# Side-chain swaps in a nanobody designed against an HTH OST-type domain

The target was an HTH OST-type domain-containing protein from Rodentibacter trehalosifermentans, possibly represented by a single domain.

Target sequence: MKKNDDIESNINYDEIKKAFEKVEKNGTALLSTFAESLNRIGFQYKSHGYKRFFDFCNDLEGYEIISHDDDQTFSIKPQN

Starting nanobody (VHH) sequence: EVQLVESGGGLVQAGGSLRLSCVASGIKIRLAFIAWYRQPPGNERDWVATIIDDDIDYADSVKGRFTVSRDNAKNTLYLQMNSLEPEDTATYYCWDAIFDIWGQGTLVTVSS

This is the structural model for those sequences.
């Protein structure tokens, strides 16, 4: 588990939006490709206290997770 | 529930080859974010390789010797290890980044 002594770190939602827009198709993105897009810009969800990327996405304000294939694959989209 | 099970480890002489398998259940491996890690005896886990969709990245220490592939019909990820060296001795794990799920590992021992 990676620990971060600075708990005042803020999520840069502009970077989140840009990373999502790079990989979304018809308003949704696979969690795996969204994770890759965030990795490419150096975003580290673990520095914000998350072990699972899923939990980070589930807490991400303004976005919602969508499950597919009997909960075997997951996507994310902006909330309306 | 997501589960990963590694297999294929064993004892091999330096210069030899092994193929490891990681069988997934509860996720579709084609659409997952999966990595291979290894833990040498008495050391921390080291990153080996990552596959996301068709993007594959390798640690510098294994480039040209190790190859990741998958069989979507069997929901299985493979690690082909060639030109093995004693420094490759480790327990090899597959890991799903989305859910932070690790397999139980498979031991590879490379003798000189």
């Amino acid at each position: 588990m990676k620990k971060n002594d600075d708990i005042e770190s803020n999520i840069n939602y502009d970077e989140i939006k840009k990373a999502f827009e790079k990989v979304e198709k018809n308003g949704t993105a696979l969690l795996s490709t969204f994770a890759e897009s965030l990795n490419r810009i150096g975003f580290q969800y673990k520095s914000h206290g998350y072990k699972r990327f899923f939990d980070f996405c589930n807490d991400l304000e303004g976005y919602e997770i969508i499950s597919h294939d009997d909960d075997q694959t997951f996507s994310i989209k902006p909330q309306n | 529930e997501v589960q990963l099970v590694e297999s294929g480890g064993g004892l091999v002489q330096a210069g030899g080859s092994l193929r490891l398998s990681c069988v997934a259940s509860g996720i579709k491996i084609r659409l997952a974010f999966i990595a291979w890690y290894r833990q040498p005896p008495g050391n921390e886990r080291d990153w080996v390789a990552t596959i996301i969709d068709d993007d594959i990245d390798y640690a510098d220490s294994v480039k040209g010797r190790f190859t990741v592939s998958r069989d979507n019909a069997k929901n299985t990820l493979y690690l082909q290890m060639n030109s093995l060296e004693p420094e490759d001795t480790a327990t090899y794990y597959c890991w799903d980044a989305i859910f932070d799920i690790w397999g139980q590992g498979t031991l590879v021992t490379v003798s000189s």

The target site combined hydrophobic helix residues (Leu31, Phe53, Phe54), a largely polar helical face (Ser32 to Arg40) and a strand (Gln72 to Phe74), with Lys46, Lys51, Arg52 and Asp69 providing further charges. All structures and binding outcomes were computed, with no experimental measurement.

Each variant carried two swaps in the binder and was compared with the reference, the best design up to that point. Numbering is sequential along each chain and follows no antibody scheme.

## 1. K28S and W95D

K28S with W95D was predicted to be strongly deleterious. In the starting binder, CDR1 Lys28 formed a salt bridge with target Asp69 and a backbone hydrogen bond with Gln72, while CDR3 Trp95 grazed target Lys46. Serine cannot keep that bridge, but the variant could not be placed reliably, leaving the cause uncertain.

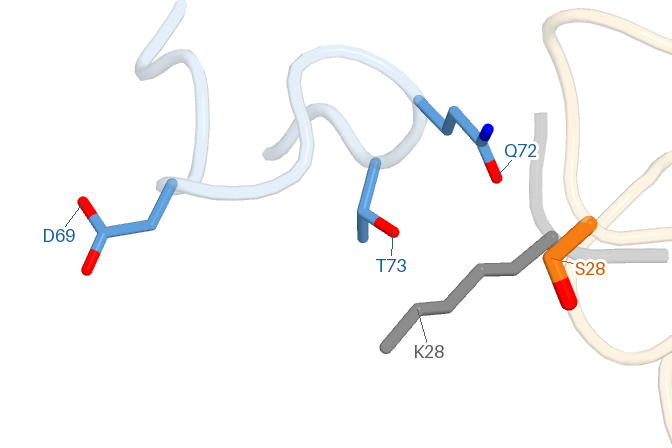
K28S beside target Asp69, Gln72 and Thr73, with the old side chain gray, the new orange and the target blue. Here and below, any dashes link polar atoms that lie close in one sampled model; a bond that most other predictions lack is treated as absent in the text.

## 2. F99W and D100F

The CDR3 swaps F99W and D100F were predicted to be highly deleterious. Phe99 had rested against target Phe54 and Phe74, and Asp100 had paired with target Lys51. No dependable complex emerged, perhaps because the larger ring crowded the aromatic patch or the charge pair was lost.

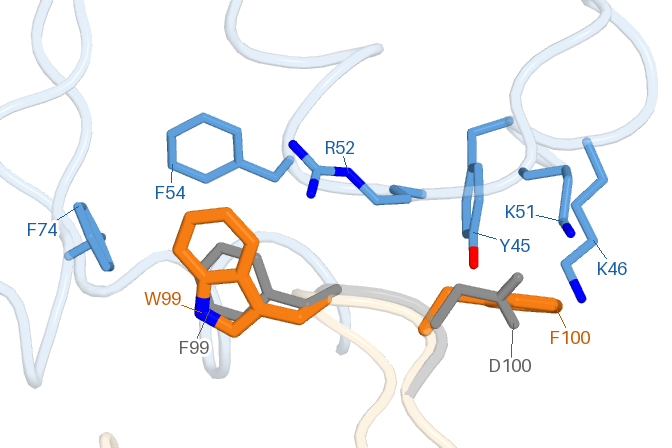
F99W and D100F overlaid on the reference pose, near target Lys51, Arg52, Phe54 and Phe74.

## 3. I27N and D100W

For I27N with D100W, the prediction was strongly deleterious. The binder changed orientation, and position 27 in CDR1 lost its faint contact with target Gln72. Trp100 lay against target Ala35, Leu38, Asn39, Tyr45 and Phe53, a surface that probably suited an indole better than the basic loop did.

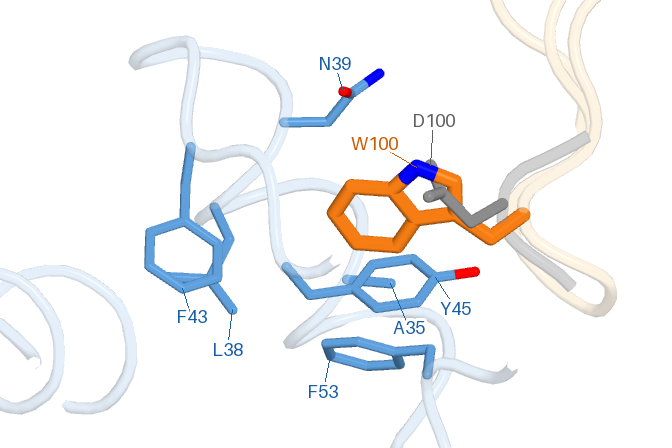
D100W near target Ala35, Leu38, Asn39, Tyr45 and Phe53, with the old binder overlaid on the new pose.

## 4. A97M and I98F

Combining A97M and I98F in CDR3 was predicted to be severely deleterious. Ile98 had contacted target Leu31, Phe53 and Phe54, hydrogen-bonding backbone to backbone with both phenylalanines, while Ala97 skimmed target Tyr45 and Phe53. The variant had no convincing placement; added bulk may have held the backbones apart.

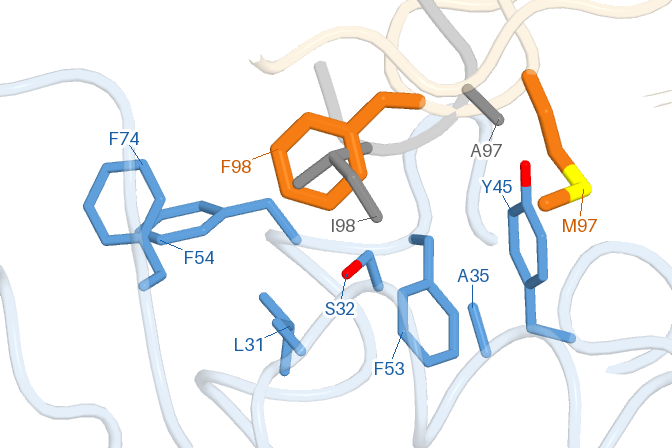
A97M and I98F among target Leu31, Tyr45, Phe53 and Phe54.

## 5. K28R and F33Y

The CDR1 swaps K28R and F33Y were predicted to be beneficial, and both entered the reference. Arg28 kept the backbone bond to target Gln72 but lost the Asp69 bridge. Tyr33 preserved ring packing against target Ser32 and Ala35, and binder Leu31 gained contact with target Leu30. The extra packing may have helped, although neither swap was isolated.

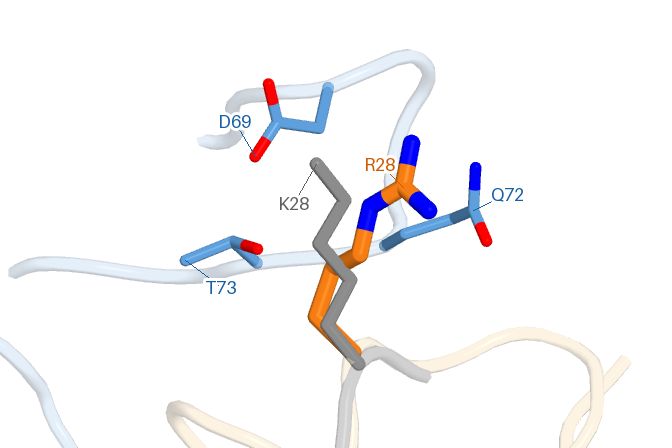
K28R beside target Asp69, Gln72 and Thr73.

## 6. R28N and I52Y

R28N plus I52Y was predicted to be strongly deleterious. Arg28 had bonded to the target Gln72 backbone, and CDR2 Ile52 had lain against target Ser32 and Glu36. The binding mode became uncertain, possibly because tyrosine was too large to sit against this helix.

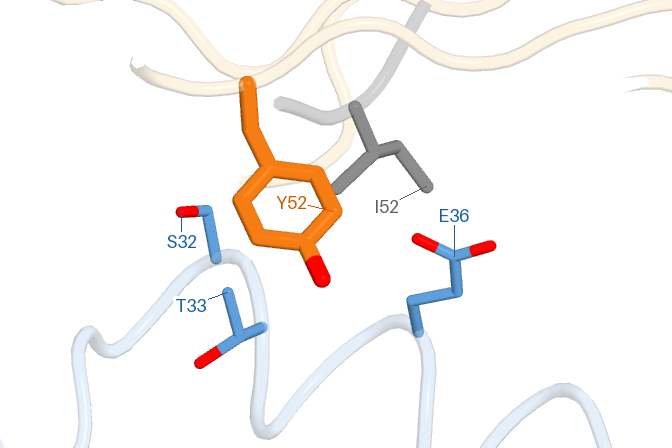
I52Y beside target Ser32, Thr33 and Glu36.

## 7. R28Y and Y33M

R28Y and Y33M together had a highly deleterious predicted effect. Tyr28 touched target Asp70 and Gln72 without the former backbone bond, and Met33 only brushed target Ala35. Despite new backbone bonds elsewhere, binder Ile52 lost packing against target Ser32, as did Ile98 against target Leu31 and Phe53. Flexible methionine may have replaced a flat ring poorly.

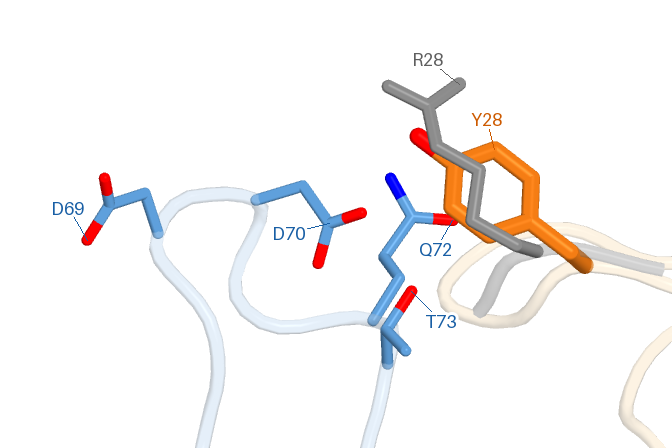
R28Y near target Asp69, Asp70, Gln72 and Thr73.

## 8. G26Q and D100W

The variant bearing G26Q and D100W was predicted to be strongly deleterious. CDR1 position 26 lost its slight contacts with target Asp71 and Gln72. Trp100 again exchanged the bridge to target Lys51 for the surface around Leu38 and Tyr45 in a reoriented complex. This recurrence implicated the tryptophan.

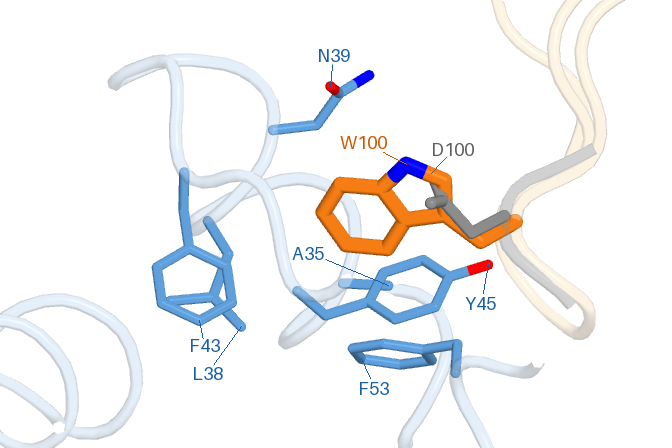
D100W with the old binder superposed on the new pose, near target Ala35, Leu38, Asn39, Tyr45 and Phe53.

## 9. I27L and Y33N

Pairing I27L with Y33N was predicted to be severely deleterious. Ile27 had scarcely reached target Gln72, whereas Tyr33 had covered target Ser32 and Ala35. Losing the ring seemed the likelier cause, though no reliable complex was available to confirm it.

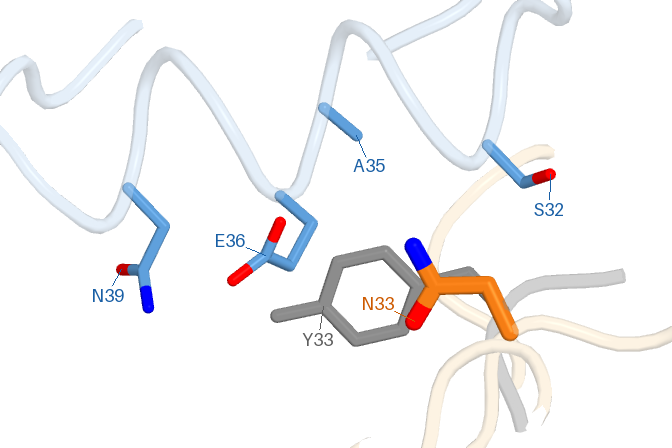
Y33N beside target Ser32, Ala35, Glu36 and Asn39.

## 10. L31I and F99I

With L31I and F99I, the predicted effect was strongly deleterious. Binder Leu31 had contacted target Leu30 and Thr73, and Phe99 the target's Phe54 and Phe74. Both swaps preserved hydrophobicity, yet the binder found no well-defined position, suggesting that shape or aromaticity also mattered.

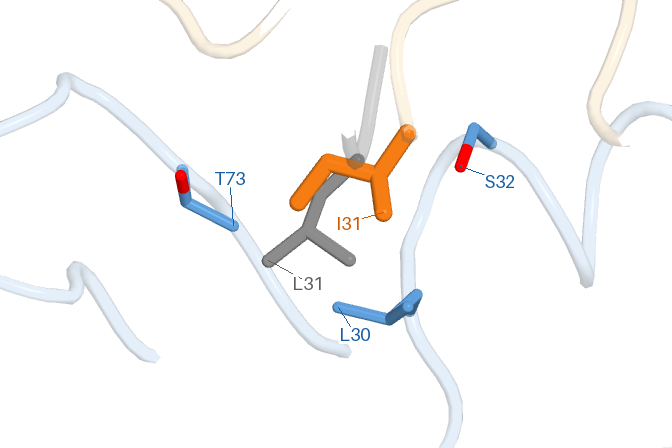
L31I beside target Leu30, Ser32 and Thr73.

## 11. I27T and F99R

I27T with F99R was predicted to be highly deleterious. Ile27 had been marginal at target Gln72, but the second swap introduced a charge where a ring had met target Phe54 and Phe74. That mismatch plausibly explained why the variant could not be positioned with confidence.

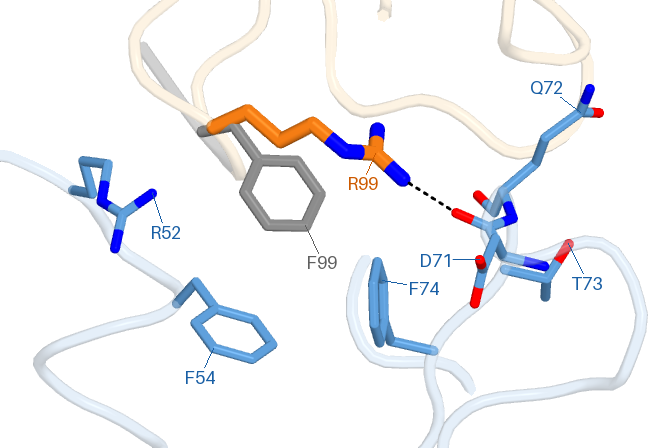
F99R near target Arg52, Phe54, Gln72 and Phe74.

## 12. I52V and D55K

In CDR2, I52V and D55K were predicted to be beneficial, and both were carried forward. The smaller Val52 retained target Ser32 and Glu36 and added Thr33. Asp55 had paired with target Arg40 while lying near the like-charged Glu36; Lys55 reversed this, bridging to Glu36 while lying near Arg40. Binder Asp57 took over the Arg40 bridge, albeit close to Glu36. Giving both target charges a partner may have contributed alongside the valine packing.

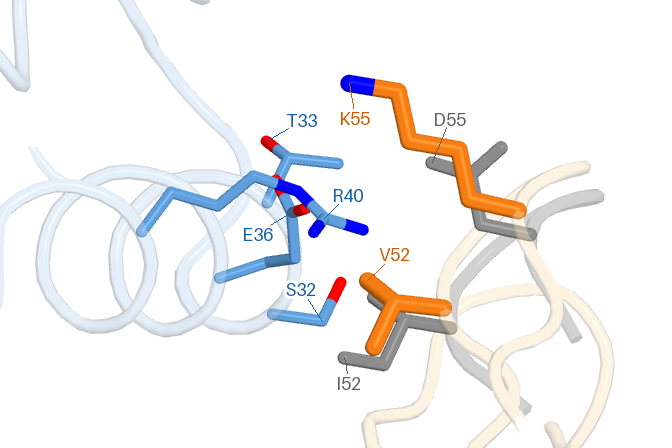
I52V and D55K facing target Ser32, Thr33, Glu36 and Arg40.

## 13. A32M and F99D

The prediction for A32M with F99D was strongly deleterious. CDR1 Ala32 had lightly touched target Ser32, and Phe99 had engaged target Phe54 and Phe74. No trustworthy arrangement resulted. Burying a carboxylate against aromatic rings is costly, although methionine's bulk could also have interfered.

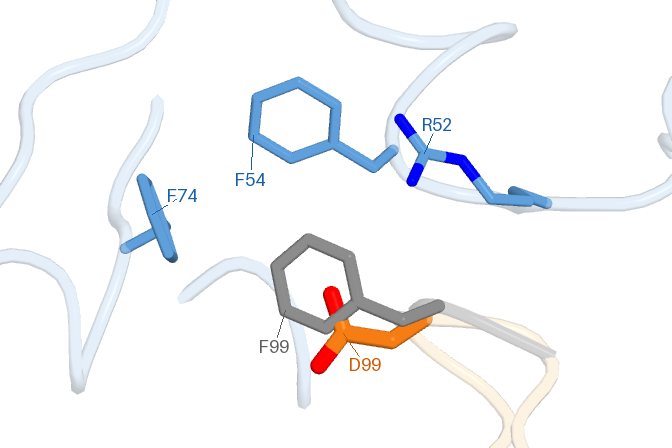
F99D overlaid on the reference pose, near target Arg52, Phe54 and Phe74.

## 14. I27L and D57Y

I27L and D57Y were predicted to be neutral and were not retained. Leu27 remained peripheral. Tyr57 gave up the bridge to target Arg40 but replaced a like-charge approach to Glu36 with packing and a hydrogen bond, while binder Arg28 lost target Gln72. Gains and losses apparently balanced.

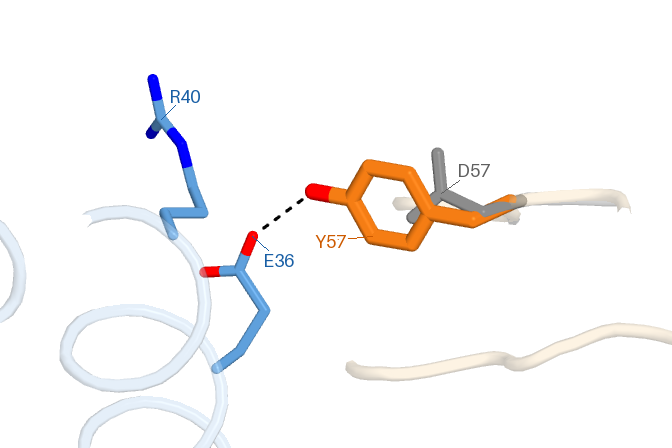
D57Y beside target Glu36 and Arg40.

## 15. R28K and D100A

R28K with D100A gave a neutral prediction, leaving the reference unchanged. Lys28 restored the bridge to target Asp69, and Ala100 kept contact with target Arg52 but not Lys51. Asp100 formed no salt bridge in this reference, so removing its charge may have cost little, or been offset by the lysine.

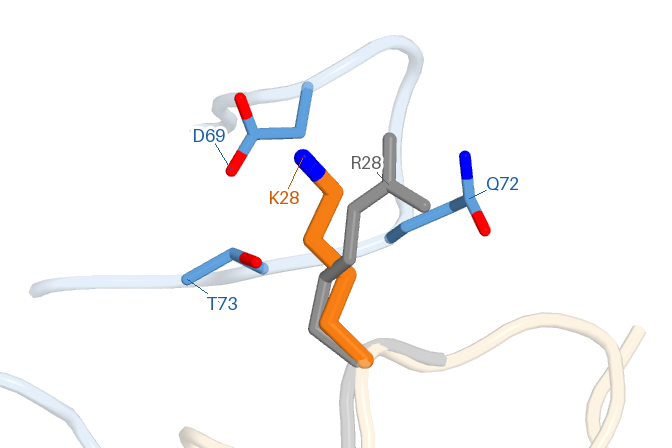
R28K beside target Asp69, Gln72 and Thr73.

## 16. I27V and F99R

Introducing I27V and F99R was predicted to be strongly deleterious. Val27 stayed marginal, while Arg99 abandoned target Phe54 and Phe74 to hydrogen-bond with the Gln72 backbone. Binder Ile98 lost packing against target Phe54, and Arg28 lost target Gln72. New polar contacts seemed unable to replace the aromatic cluster.

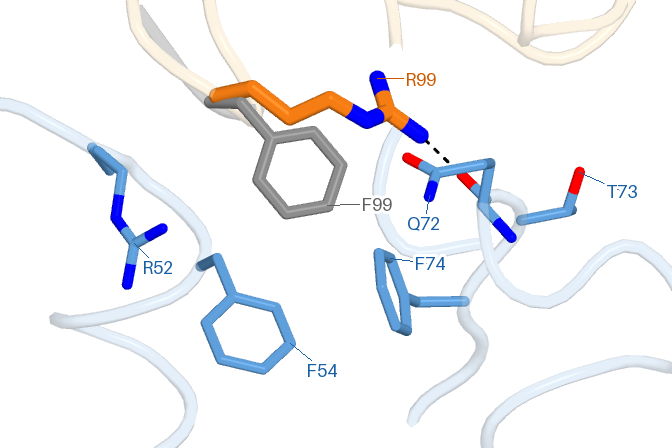
F99R among target Phe54, Gln72, Thr73 and Phe74.

## 17. A32L and D100E

A32L plus D100E was predicted to be deleterious. The longer Glu100 reached a salt bridge with target Lys46, and binder Tyr33 hydrogen-bonded to target Asn39. However, Leu32 still only grazed target Ser32, and binder Arg28 and Asp57 lost their respective bonds to target Gln72 and Arg40. The larger leucine may have disturbed neighbouring loops.

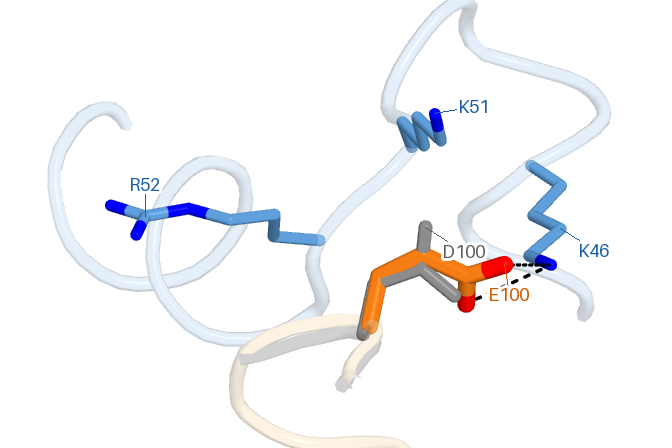
D100E near target Lys46, Lys51 and Arg52.

## 18. L31Y and Y33F

Together, L31Y and Y33F were predicted to be neutral, so the reference stood. Tyr31 added target Leu30 while retaining Thr73 and its backbone bond to Ser32. Phe33 matched tyrosine's contacts with target Ser32, Ala35 and Glu36, suggesting that the ring supplied most of this packing.

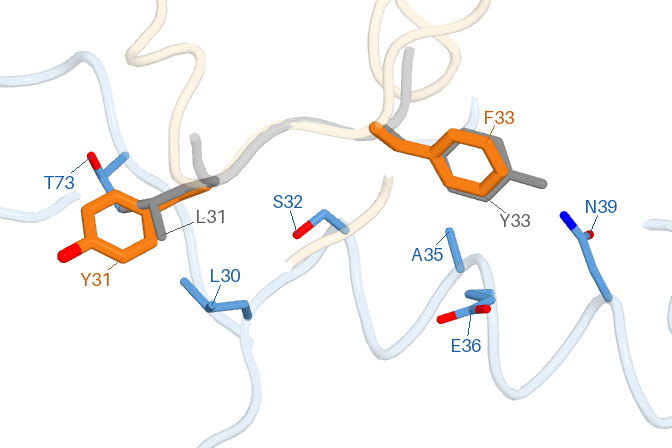
L31Y and Y33F near target Leu30, Ser32, Ala35, Glu36 and Thr73.

## 19. L31Y and D100E

L31Y combined with D100E was predicted to be beneficial, and both were kept. Tyr31 again reached target Leu30, Glu100 traded contacts with target Lys51 and Arg52 for a bridge to Lys46, and binder Ile98 gained target Ser32. These swaps had fared less well with Y33F and A32L, respectively, so either those partners masked a benefit or the gain required both.

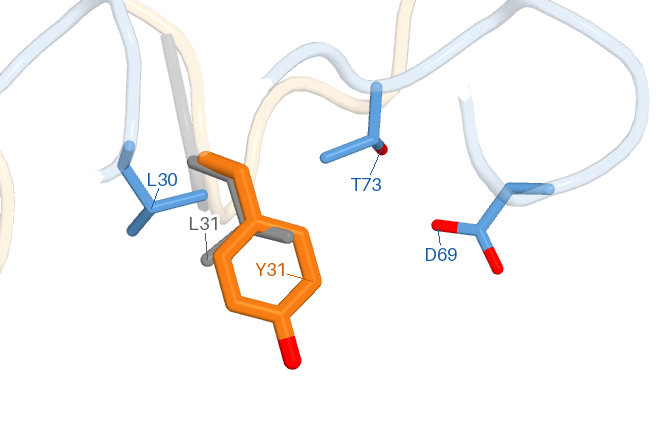
L31Y beside target Leu30, Asp69 and Thr73.

## Final design and interface preferences

Variant 19 was the best design, predicted to be far better than the start. It carried K28R, L31Y, F33Y, I52V, D55K and D100E.

Final sequence: EVQLVESGGGLVQAGGSLRLSCVASGIRIRYAYIAWYRQPPGNERDWVATIVDDKIDYADSVKGRFTVSRDNAKNTLYLQMNSLEPEDTATYYCWDAIFEIWGQGTLVTVSS

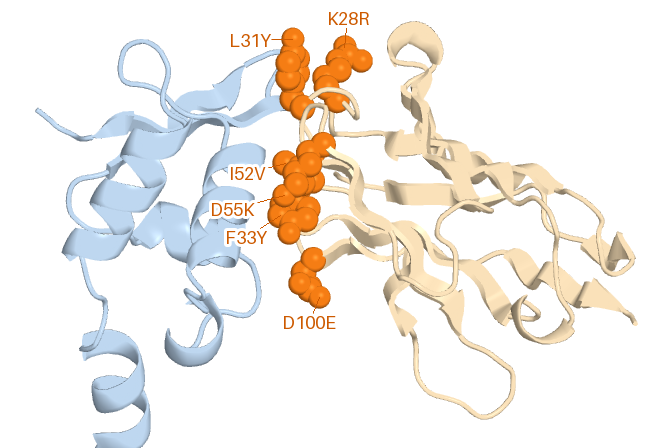
The final complex, with the target pale blue, the binder pale orange and side chains differing from the start as orange spheres.

Although paired swaps limited attribution, the predictions favored a hydrophobic CDR3 anchor: Ile98 with its backbone bonded to target Phe53 and Phe54, and Phe99 against target Phe54 and Phe74. In CDR1 they favored an aromatic ring at position 33 over target Ser32 and Ala35, tyrosine at 31 against target Leu30 and Thr73, and arginine or lysine at 28, backbone-bonded to target Gln72.

The preferred CDR2 had a compact aliphatic residue at 52 and lysine at 55 facing target Glu36. Binder position 100 tolerated alanine in one pairing, but the best design used glutamate to reach target Lys46. The predictions argued against replacing binder Phe99, removing the ring at 33, placing aromatics at 100, or adding bulk at 32, 52, 97 or 98.